The most distinctive feature of this site is an arginine near the middle of a target helix, with a second arginine one turn before it. Together they give the surface a strong positive charge, while the side chains around them are mostly greasy. The target is an Lrp/AsnC family transcriptional regulator from a Candidatus Bathyarchaeota archaeon, or perhaps one domain of it. Proteins of this family switch genes on and off in bacteria and archaea, often in response to amino acids.

Target sequence: MIQGIVLINIASGLEEEVISKIKDIPSVSQVFLVYGTYDAVAIVETDDMRKLRDVVLGSIRRIKGVISTTTLIVMESMSGAKQST

The two arginines are Arg53 and Arg50. Met49 and Leu52 lie on the same helical stretch, with Leu57 further along. Ile2, Thr71 and Ile73 come from neighboring strands, and Asp47, Asp48, Val74 and Met75 from loops. A partner therefore meets positive charge and nonpolar surface side by side.

The binder is a nanobody, a single antibody domain that usually grips its target with three variable loops.

Starting binder sequence: EVQLVESGGGLVQAGGSLRLSCVASGINIKDRLMAWYRQPPGNERDWVATIVDDYTLYADSVKGRFTVSRDNAKNTLYLQMNSLEPEDTATYYCWDFDLEIWGQGTLVTVSS

Predicted structure:
């Protein structure tokens, strides 16, 4: 399993339209509208580094309103200790 | 012109080891996201391993047996393959994430 964290800047006023399109991309497991330096974060899960690249360059970056993307490759993931509220 | 040239493939017995090399020209491989892929006979190219900076990631099928590394002074990416199995038989390619370029491949054959 390869996970990518895609940090996305979106043209002002297009945030909702862009995140709606991103969530429909097959390899995207989550998309977040965020506050901060970036406008959205997408979690991409695939079994192939080339498929990750194709999702970013062939799908996400092609959406009207996406200004830029920065892709972080997840090297290791750990679950937090949240068994209770 | 950017080129990647793989070498070090050959015939090896199961349980054996090989080290593959990928020599880059026309780019500096330092800090680049690069990967090894393999294509078994009659099959698709499968991802094997990735290196970026000091971090490495492996396919489950090779984890613990294969090690990717690089020598920036020689502009060379390596794949150390240990405990080889017949299922590791494939043409091995190195690949650059940003440029999406491949080498010509080097054949590894693992016999029983």
């Amino acid at each position: 399993m390869i996970q990518g964290i895609v940090l996305i800047n979106i043209a002002s006023g297009l945030e909702e339209e862009v995140i709606s399109k991103i969530k429909d991309i097959p390899s995207v497991s989550q998309v977040f509208l965020v506050y901060g330096t970036y406008d959205a974060v997408a979690i991409v899960e695939t079994d192939d580094m080339r498929k990750l690249r194709d999702v970013v360059l062939g799908s996400i970056r092609r959406i009207k309103g996406v200004i830029s993307t920065t892709t972080l490759i997840v090297m290791e993931s750990m679950s937090g200790a949240k068994q209770s509220t | 012109e950017v080129q990647l040239v793989e070498s070090g493939g050959g015939l090896v017995q199961a349980g054996g080891s090989l080290r593959l090399s990928c020599v880059a020209s026309g780019i500096n491989i330092k800090d680049r996201l690069m990967a090894w892929y393999r294509q078994p006979p009659g099959n698709e190219r499968d991802w094997v391993a990735t290196i970026v900076d000091d971090y490495t990631l492996y396919a489950d099928s090779v984890k613990g047996r294969f090690t990717v590394s690089r020598d920036n002074a020689k502009n060379t990416l390596y794949l150390q393959m240990n405990s080889l199995e017949p299922e590791d038989t494939a043409t091995y390619y190195c690949w650059d994430f940003d440029l999406e370029i491949w080498g010509q491949g080097t054949l590894v054959t693992v016999s029983s």

Residues in both chains are counted straight along the sequences shown, not by an antibody numbering scheme. Every structure and every outcome below was computed from predicted interfaces; nothing has been measured in the laboratory, so whether any of these designs binds is unknown.

Round 1 combined p.Leu33Gln in the binder's first loop with p.Leu57Ile in its second. The parent here was the starting design, whose placement on the target was too uncertain to assign contacts to either leucine. The pair was predicted to be deleterious. The new version had no reliable placement either, so the contacts cannot explain the result. Glutamine is more polar than leucine, which may have cost nonpolar contact, but the two mutations were not separated.

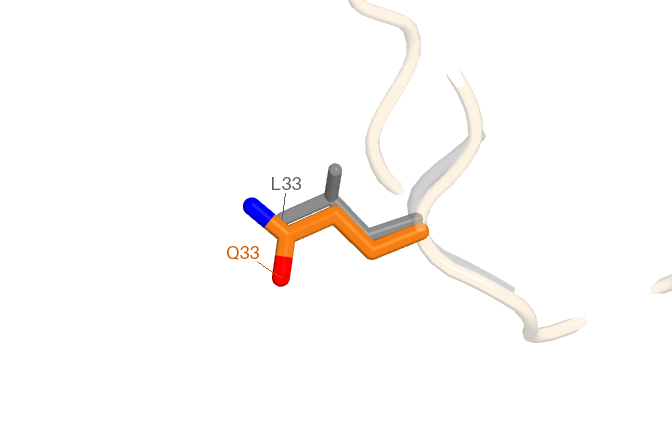
Close-up of p.Leu33Gln, with the old side chain in gray and the new one in orange; target residues are blue in these views, though none lies close enough to be drawn here. In every panel, a dashed line is a polar contact in that particular model; the text counts only contacts that most of the models share.

Round 2 carried a single mutation, p.Leu99Tyr, in the third loop. The parent was still the starting design, so what Leu99 touched was equally uncertain. The modelled interface deteriorated. With no trustworthy placement before or after, the contacts offer no reason.

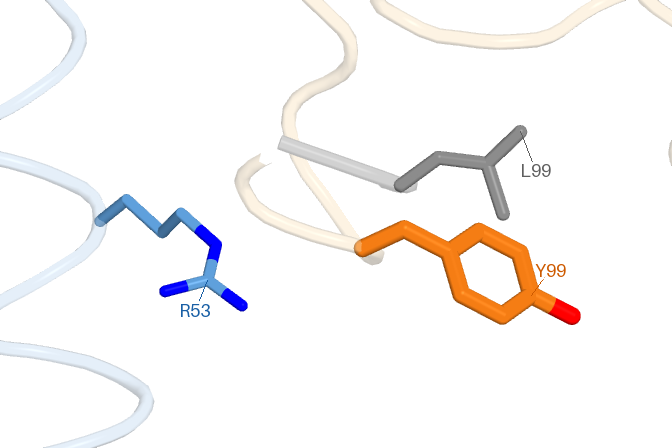
Close-up of p.Leu99Tyr, with target residue Arg53 drawn.

Round 3 brought three mutations to the same parent: p.Leu57Val in the second loop, and p.Asp98Tyr and p.Glu100Asp in the third. None of the old residues had contacts that could be read with confidence. Together the changes were computed to be favorable, and this version became the parent. The binder now had a readable placement. Val57 rested against target Met75, the backbone of Tyr98 hydrogen-bonded to target Arg53, and Asp100 formed salt bridges with both target arginines while also lying against Arg53. Opposite charges probably helped at position 100, but Glu100 was acidic too, and the gain belongs to the trio as a whole.

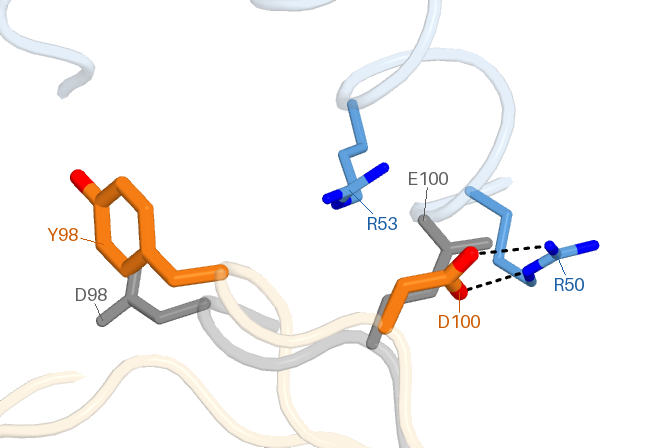
Close-up of p.Glu100Asp and p.Asp98Tyr, with target residues Arg50 and Arg53 drawn.

Round 4 joined p.Val57Phe to p.Tyr98Gln. In the parent, Val57 made nonpolar contact with target Met75, and Tyr98 offered its backbone hydrogen bond to Arg53. This pair was predicted to destabilize the complex strongly, and the parent stayed. No dependable contacts remained at either position. Phenylalanine is much bulkier than valine and may have fitted poorly beside Met75, though the glutamine could equally have contributed.

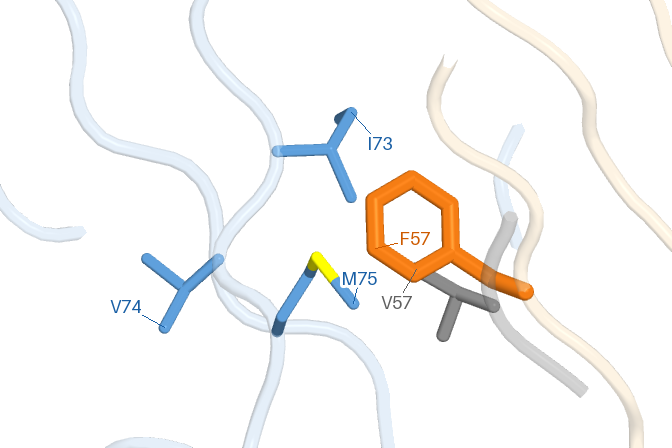
Close-up of p.Val57Phe, with target residues Ile73, Val74 and Met75 drawn.

Round 5 changed three residues of the third loop: p.Trp95Met, p.Phe97Tyr and p.Tyr98His. The parent's Trp95 covered target Met49, Arg50 and Arg53. Phe97 lay against Met49 and Arg53 and added a backbone hydrogen bond to Arg53, as did Tyr98. The modelled interface deteriorated severely, so the parent was kept. All three positions lost their reliable contacts. Replacing tryptophan with methionine removes a broad aromatic surface, a likely part of the loss, but the round does not apportion the blame.

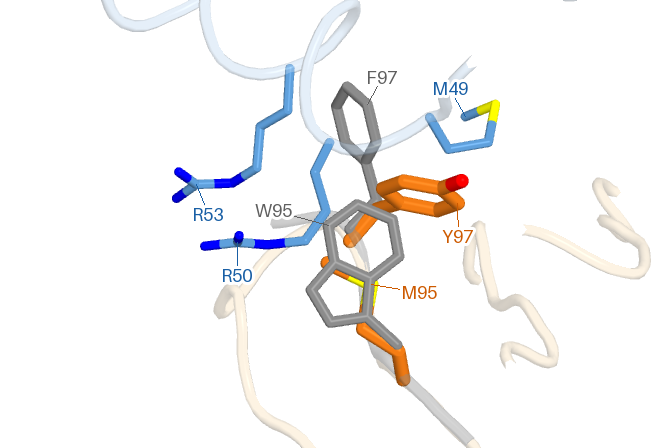
Close-up of p.Phe97Tyr and p.Trp95Met laid onto the parent's pose, with target residues Met49, Arg50 and Arg53 drawn.

Round 6 stayed in that loop with p.Phe97Leu, p.Tyr98Ser and p.Leu99Tyr. Phe97 and Tyr98 had the contacts just described, while Leu99 only grazed target Arg53. The combination was computed to be highly unfavorable, leaving the parent in place. Again, no confident contacts survived at these positions. Leucine is nonpolar like phenylalanine but lacks its aromatic ring, which may have mattered against Met49 and Arg53; the other two changes cloud that reading.

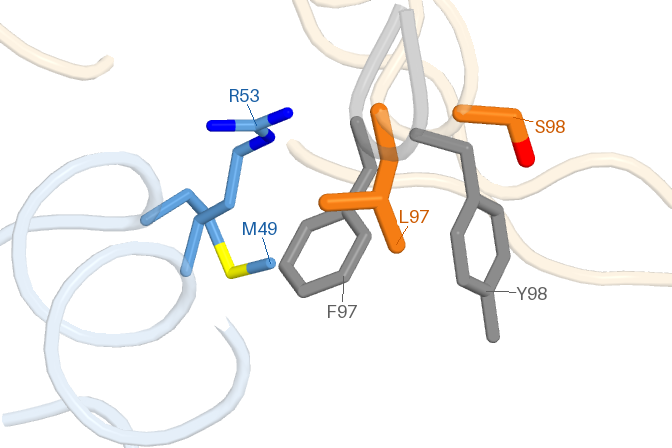
Close-up of p.Phe97Leu and p.Tyr98Ser laid onto the parent's pose, with target residues Met49 and Arg53 drawn.

Round 7 made one mutation, p.Phe97Trp. The phenylalanine touched target Met49 and Arg53 and held Arg53 through its backbone. The larger aromatic residue was predicted to stabilize the complex, and the variant became the new parent. Trp97 kept all those contacts and extended to target Leu52, while the binder's Asp100 also came to lie against Arg50. The extra nonpolar, aromatic surface of tryptophan is the likely reason.

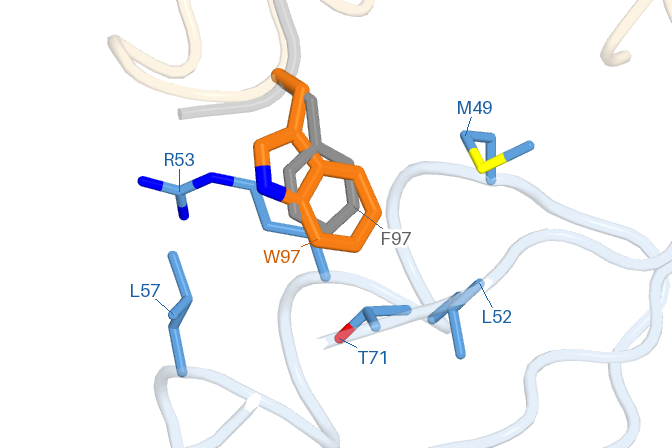
Close-up of p.Phe97Trp, with target residues Met49, Leu52, Arg53, Leu57 and Thr71 drawn.

Round 8 put together p.Thr56Asp, p.Trp97Asn and p.Asp100Lys. Thr56, in the second loop, made only marginal contact with target Met75. Trp97 covered Met49, Leu52 and Arg53 and kept its backbone bond to Arg53, and Asp100 paired with and lay against both arginines. The trio was predicted to be highly deleterious, and the parent stood. None of the three new residues had a dependable contact. A lysine facing two arginines should repel them, a plausible contributor, although the loss of Trp97 came in the same step.

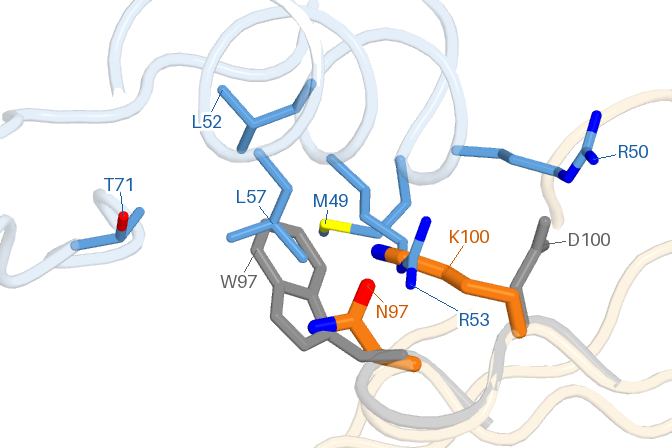
Close-up of p.Trp97Asn and p.Asp100Lys laid onto the parent's pose, with target residues including Met49, Arg50, Leu52 and Arg53 drawn.

Round 9 paired a first-loop change, p.Leu33Val, with p.Trp95Glu and p.Asp100Tyr in the third loop. Leu33 nestled against target Met49 and Ile73, Trp95 against Met49, Arg50 and Arg53, and Asp100 held its salt bridges to the two arginines. A large destabilization of the complex was predicted, and the parent was retained. The contacts at all three positions could no longer be assigned. Tyrosine cannot replace the negative charge of Asp100, which may account for some of the damage, but not separably from the other changes.

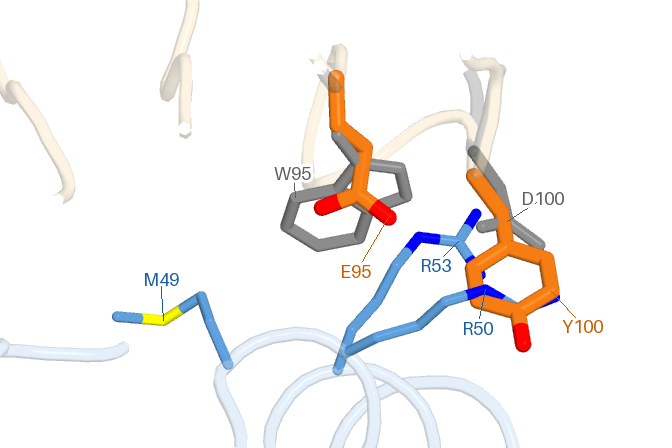
Close-up of p.Asp100Tyr and p.Trp95Glu laid onto the parent's pose, with target residues Met49, Arg50 and Arg53 drawn.

Round 10 combined p.Tyr55Gly in the second loop with p.Tyr98Asp in the third. Tyr55 rested on target Met75, and Tyr98 contributed its backbone hydrogen bond to Arg53. The modelled interface improved, making this version the parent. Gly55 now only skimmed Met75, Asp98 kept the same backbone bond, and Asp100 no longer lay against Arg50, though its salt bridges remained. Contacts were lost rather than gained, so they do not explain the improvement, nor can it be assigned to either mutation.

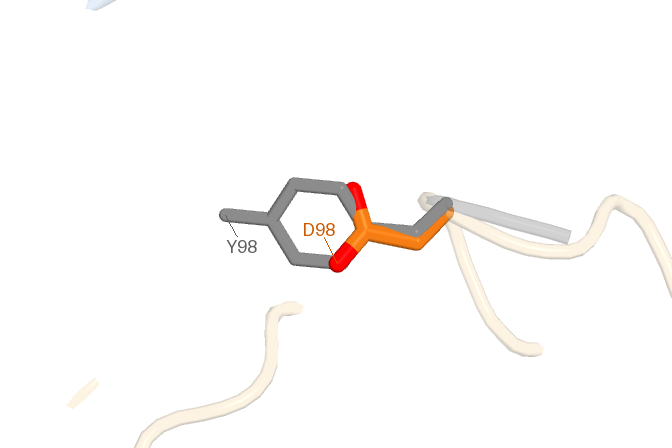
Close-up of p.Tyr98Asp, with no target residue close enough to be drawn.

Round 11 was p.Asp100Ile alone. Asp100 formed salt bridges with target Arg50 and Arg53 and lay against Arg53. Its replacement was computed to be unfavorable, and the parent held. Ile100 had no steady contact with the target, and the backbone bond from Asp98 disappeared. Some contacts were new: the binder's Tyr37 lay against Arg50, its Arg45 made a backbone hydrogen bond to Arg50, and Trp97 reached target Val56. These apparently did not make up for the missing charge, since isoleucine cannot pair with arginine.

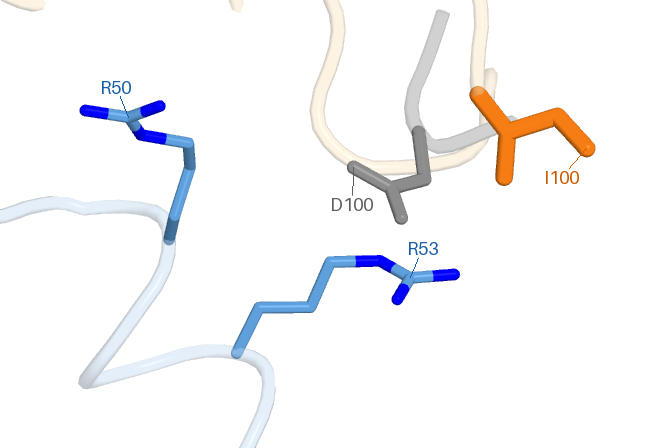
Close-up of p.Asp100Ile, with target residues Arg50 and Arg53 drawn.

Round 12 grouped p.Thr56Ile, p.Leu99Phe and p.Asp100Pro. Thr56 and Leu99 had only glancing contact, with target Met75 and Arg53 respectively, while Asp100 supplied the salt bridges. The set was predicted to be deleterious, so the parent did not change. Ile56 still just brushed Met75, Phe99 had no steady contact, and Pro100 lay against Arg53 without a salt bridge. The backbone bond from Asp98 was lost as well. Proline's lack of charge offers a reasonable explanation, but not one this trio isolates.

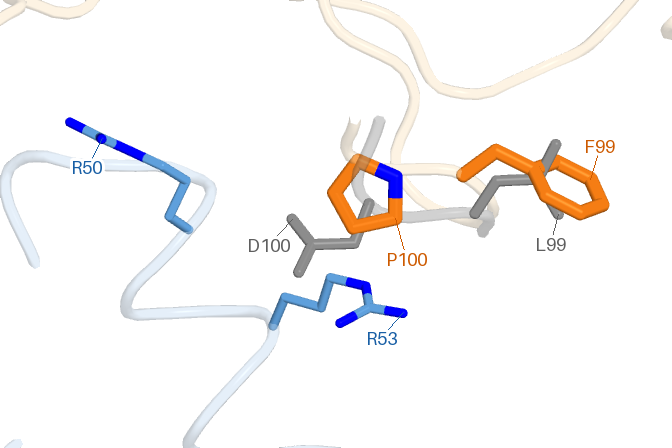
Close-up of p.Asp100Pro and p.Leu99Phe, with target residues Arg50 and Arg53 drawn.

Round 13 tried p.Asp98Thr by itself. Asp98 met target Arg53 through a backbone hydrogen bond. The substitution was predicted to be neutral, and the parent was kept. Thr98 made the same backbone bond, which probably explains why the change of side chain mattered so little.

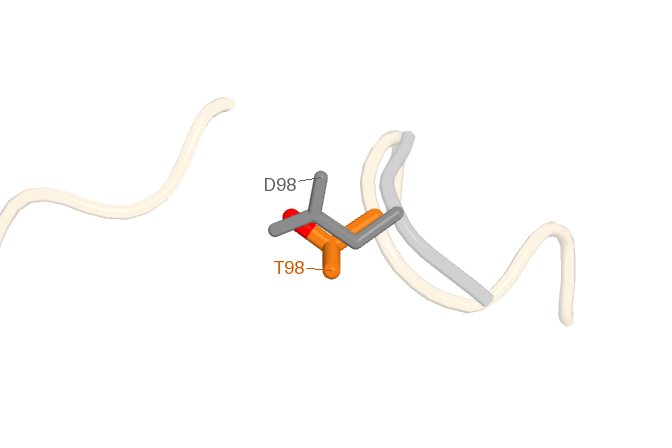
Close-up of p.Asp98Thr, with no target residue close enough to be drawn.

Round 14 consisted of p.Trp97Glu. The tryptophan covered target Met49, Leu52 and Arg53, with its backbone bonded to Arg53. The single change was computed to be strongly unfavorable, and the parent remained. Glu97 had no reliable contacts. A negative charge might seem welcome near arginines, but glutamate lacks the broad nonpolar surface that tryptophan set against Met49 and Leu52, which probably outweighed it.

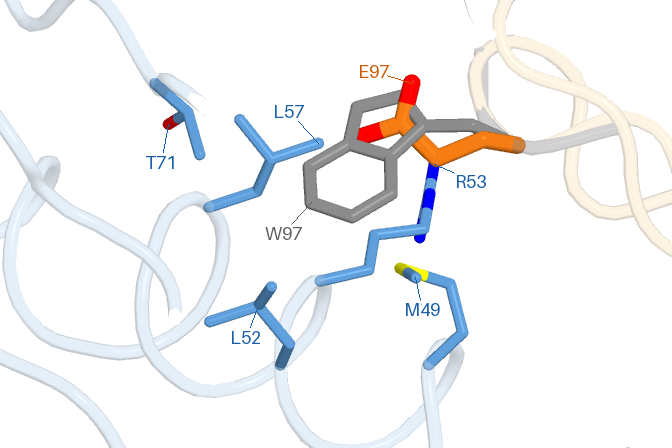
Close-up of p.Trp97Glu laid onto the parent's pose, with target residues including Met49, Leu52 and Arg53 drawn.

Round 15 spread p.Leu33Val, p.Val57Gln and p.Asp98Gly over the three loops. Leu33 filled space against target Met49 and Ile73, Val57 touched Met75, and Asp98 gave its backbone bond to Arg53. The modelled interface deteriorated, and the parent was retained. Val33 only grazed Met49, while the Gln57 side chain hydrogen-bonded to the backbone of target Val74 instead of resting on Met75. Gly98 preserved the bond to Arg53. Reduced nonpolar contact at positions 33 and 57 is the likely cause, with their shares unknown.

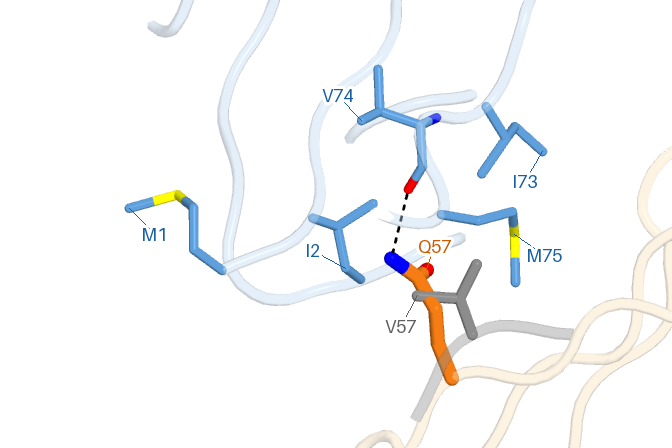
Close-up of p.Val57Gln, with target residues Met1, Ile2, Ile73, Val74 and Met75 drawn.

Round 16 made the single mutation p.Asp100Asn. Asp100 again supplied salt bridges to both target arginines and contact with Arg53. The change was predicted to destabilize the complex, leaving the parent as it was. Asn100 still lay against Arg53, and the binder's Tyr37 and Arg45 gained contacts with Arg50, but the salt bridges were gone. Asparagine is nearly the same size as aspartate but uncharged, so the lost charge is the likely reason.

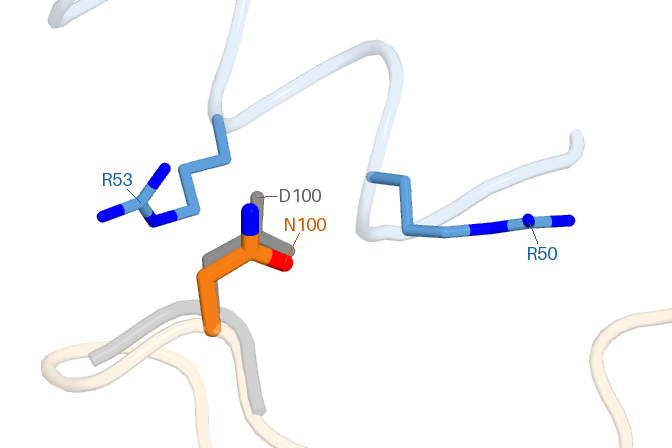
Close-up of p.Asp100Asn, with target residues Arg50 and Arg53 drawn.

The best design overall was therefore the one from round 10. It differs from the start by p.Tyr55Gly, p.Leu57Val, p.Phe97Trp and p.Glu100Asp; position 98 is back to its original aspartate. It was predicted to be far better than the start, with moderate confidence in the modelled interface.

Final binder sequence: EVQLVESGGGLVQAGGSLRLSCVASGINIKDRLMAWYRQPPGNERDWVATIVDDGTVYADSVKGRFTVSRDNAKNTLYLQMNSLEPEDTATYYCWDWDLDIWGQGTLVTVSS

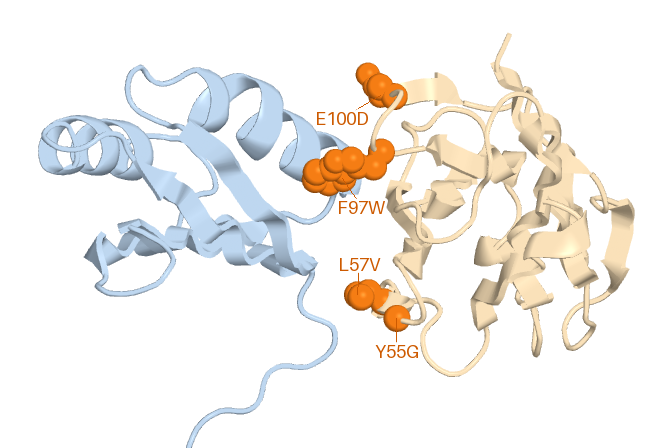
The whole final complex, with the target in pale blue, the binder in pale orange, and the side chains that differ from the start shown as orange spheres.

For this target, the predictions favor a binder whose third loop brings aromatic surface and one well-placed negative charge to the helix bearing Arg50 and Arg53. Position 97 wants a large aromatic side chain: tryptophan improved on phenylalanine, and glutamate alone was very harmful. Position 100 wants an acid. Asparagine and isoleucine each did worse alone, and proline, lysine and tyrosine appeared only in losing combinations. Whether aspartate is better than glutamate there was never isolated.

Trp95 spans Met49 and both arginines and looks worth keeping, though its replacements always came with other changes. Position 98 appears to work through its backbone, and aspartate and threonine were interchangeable. At the edge of the site, Leu33 and Val57 supply modest nonpolar contact with Met49, Ile73 and Met75; the evidence for those exact residues comes only from combined mutations, as does that for Gly55. Beyond the varied positions, the binder's Tyr37 hydrogen-bonds to Asp48 and to the backbone of Met49 and Arg50, while Trp47 covers Ile2 and Met49. Both are sensible to preserve, though neither was varied.

The things to avoid are losing the negative charge at position 100 and giving up the aromatic surface at 97. A positive charge facing the arginines is also a poor prospect on chemical grounds, though its one appearance came alongside other changes.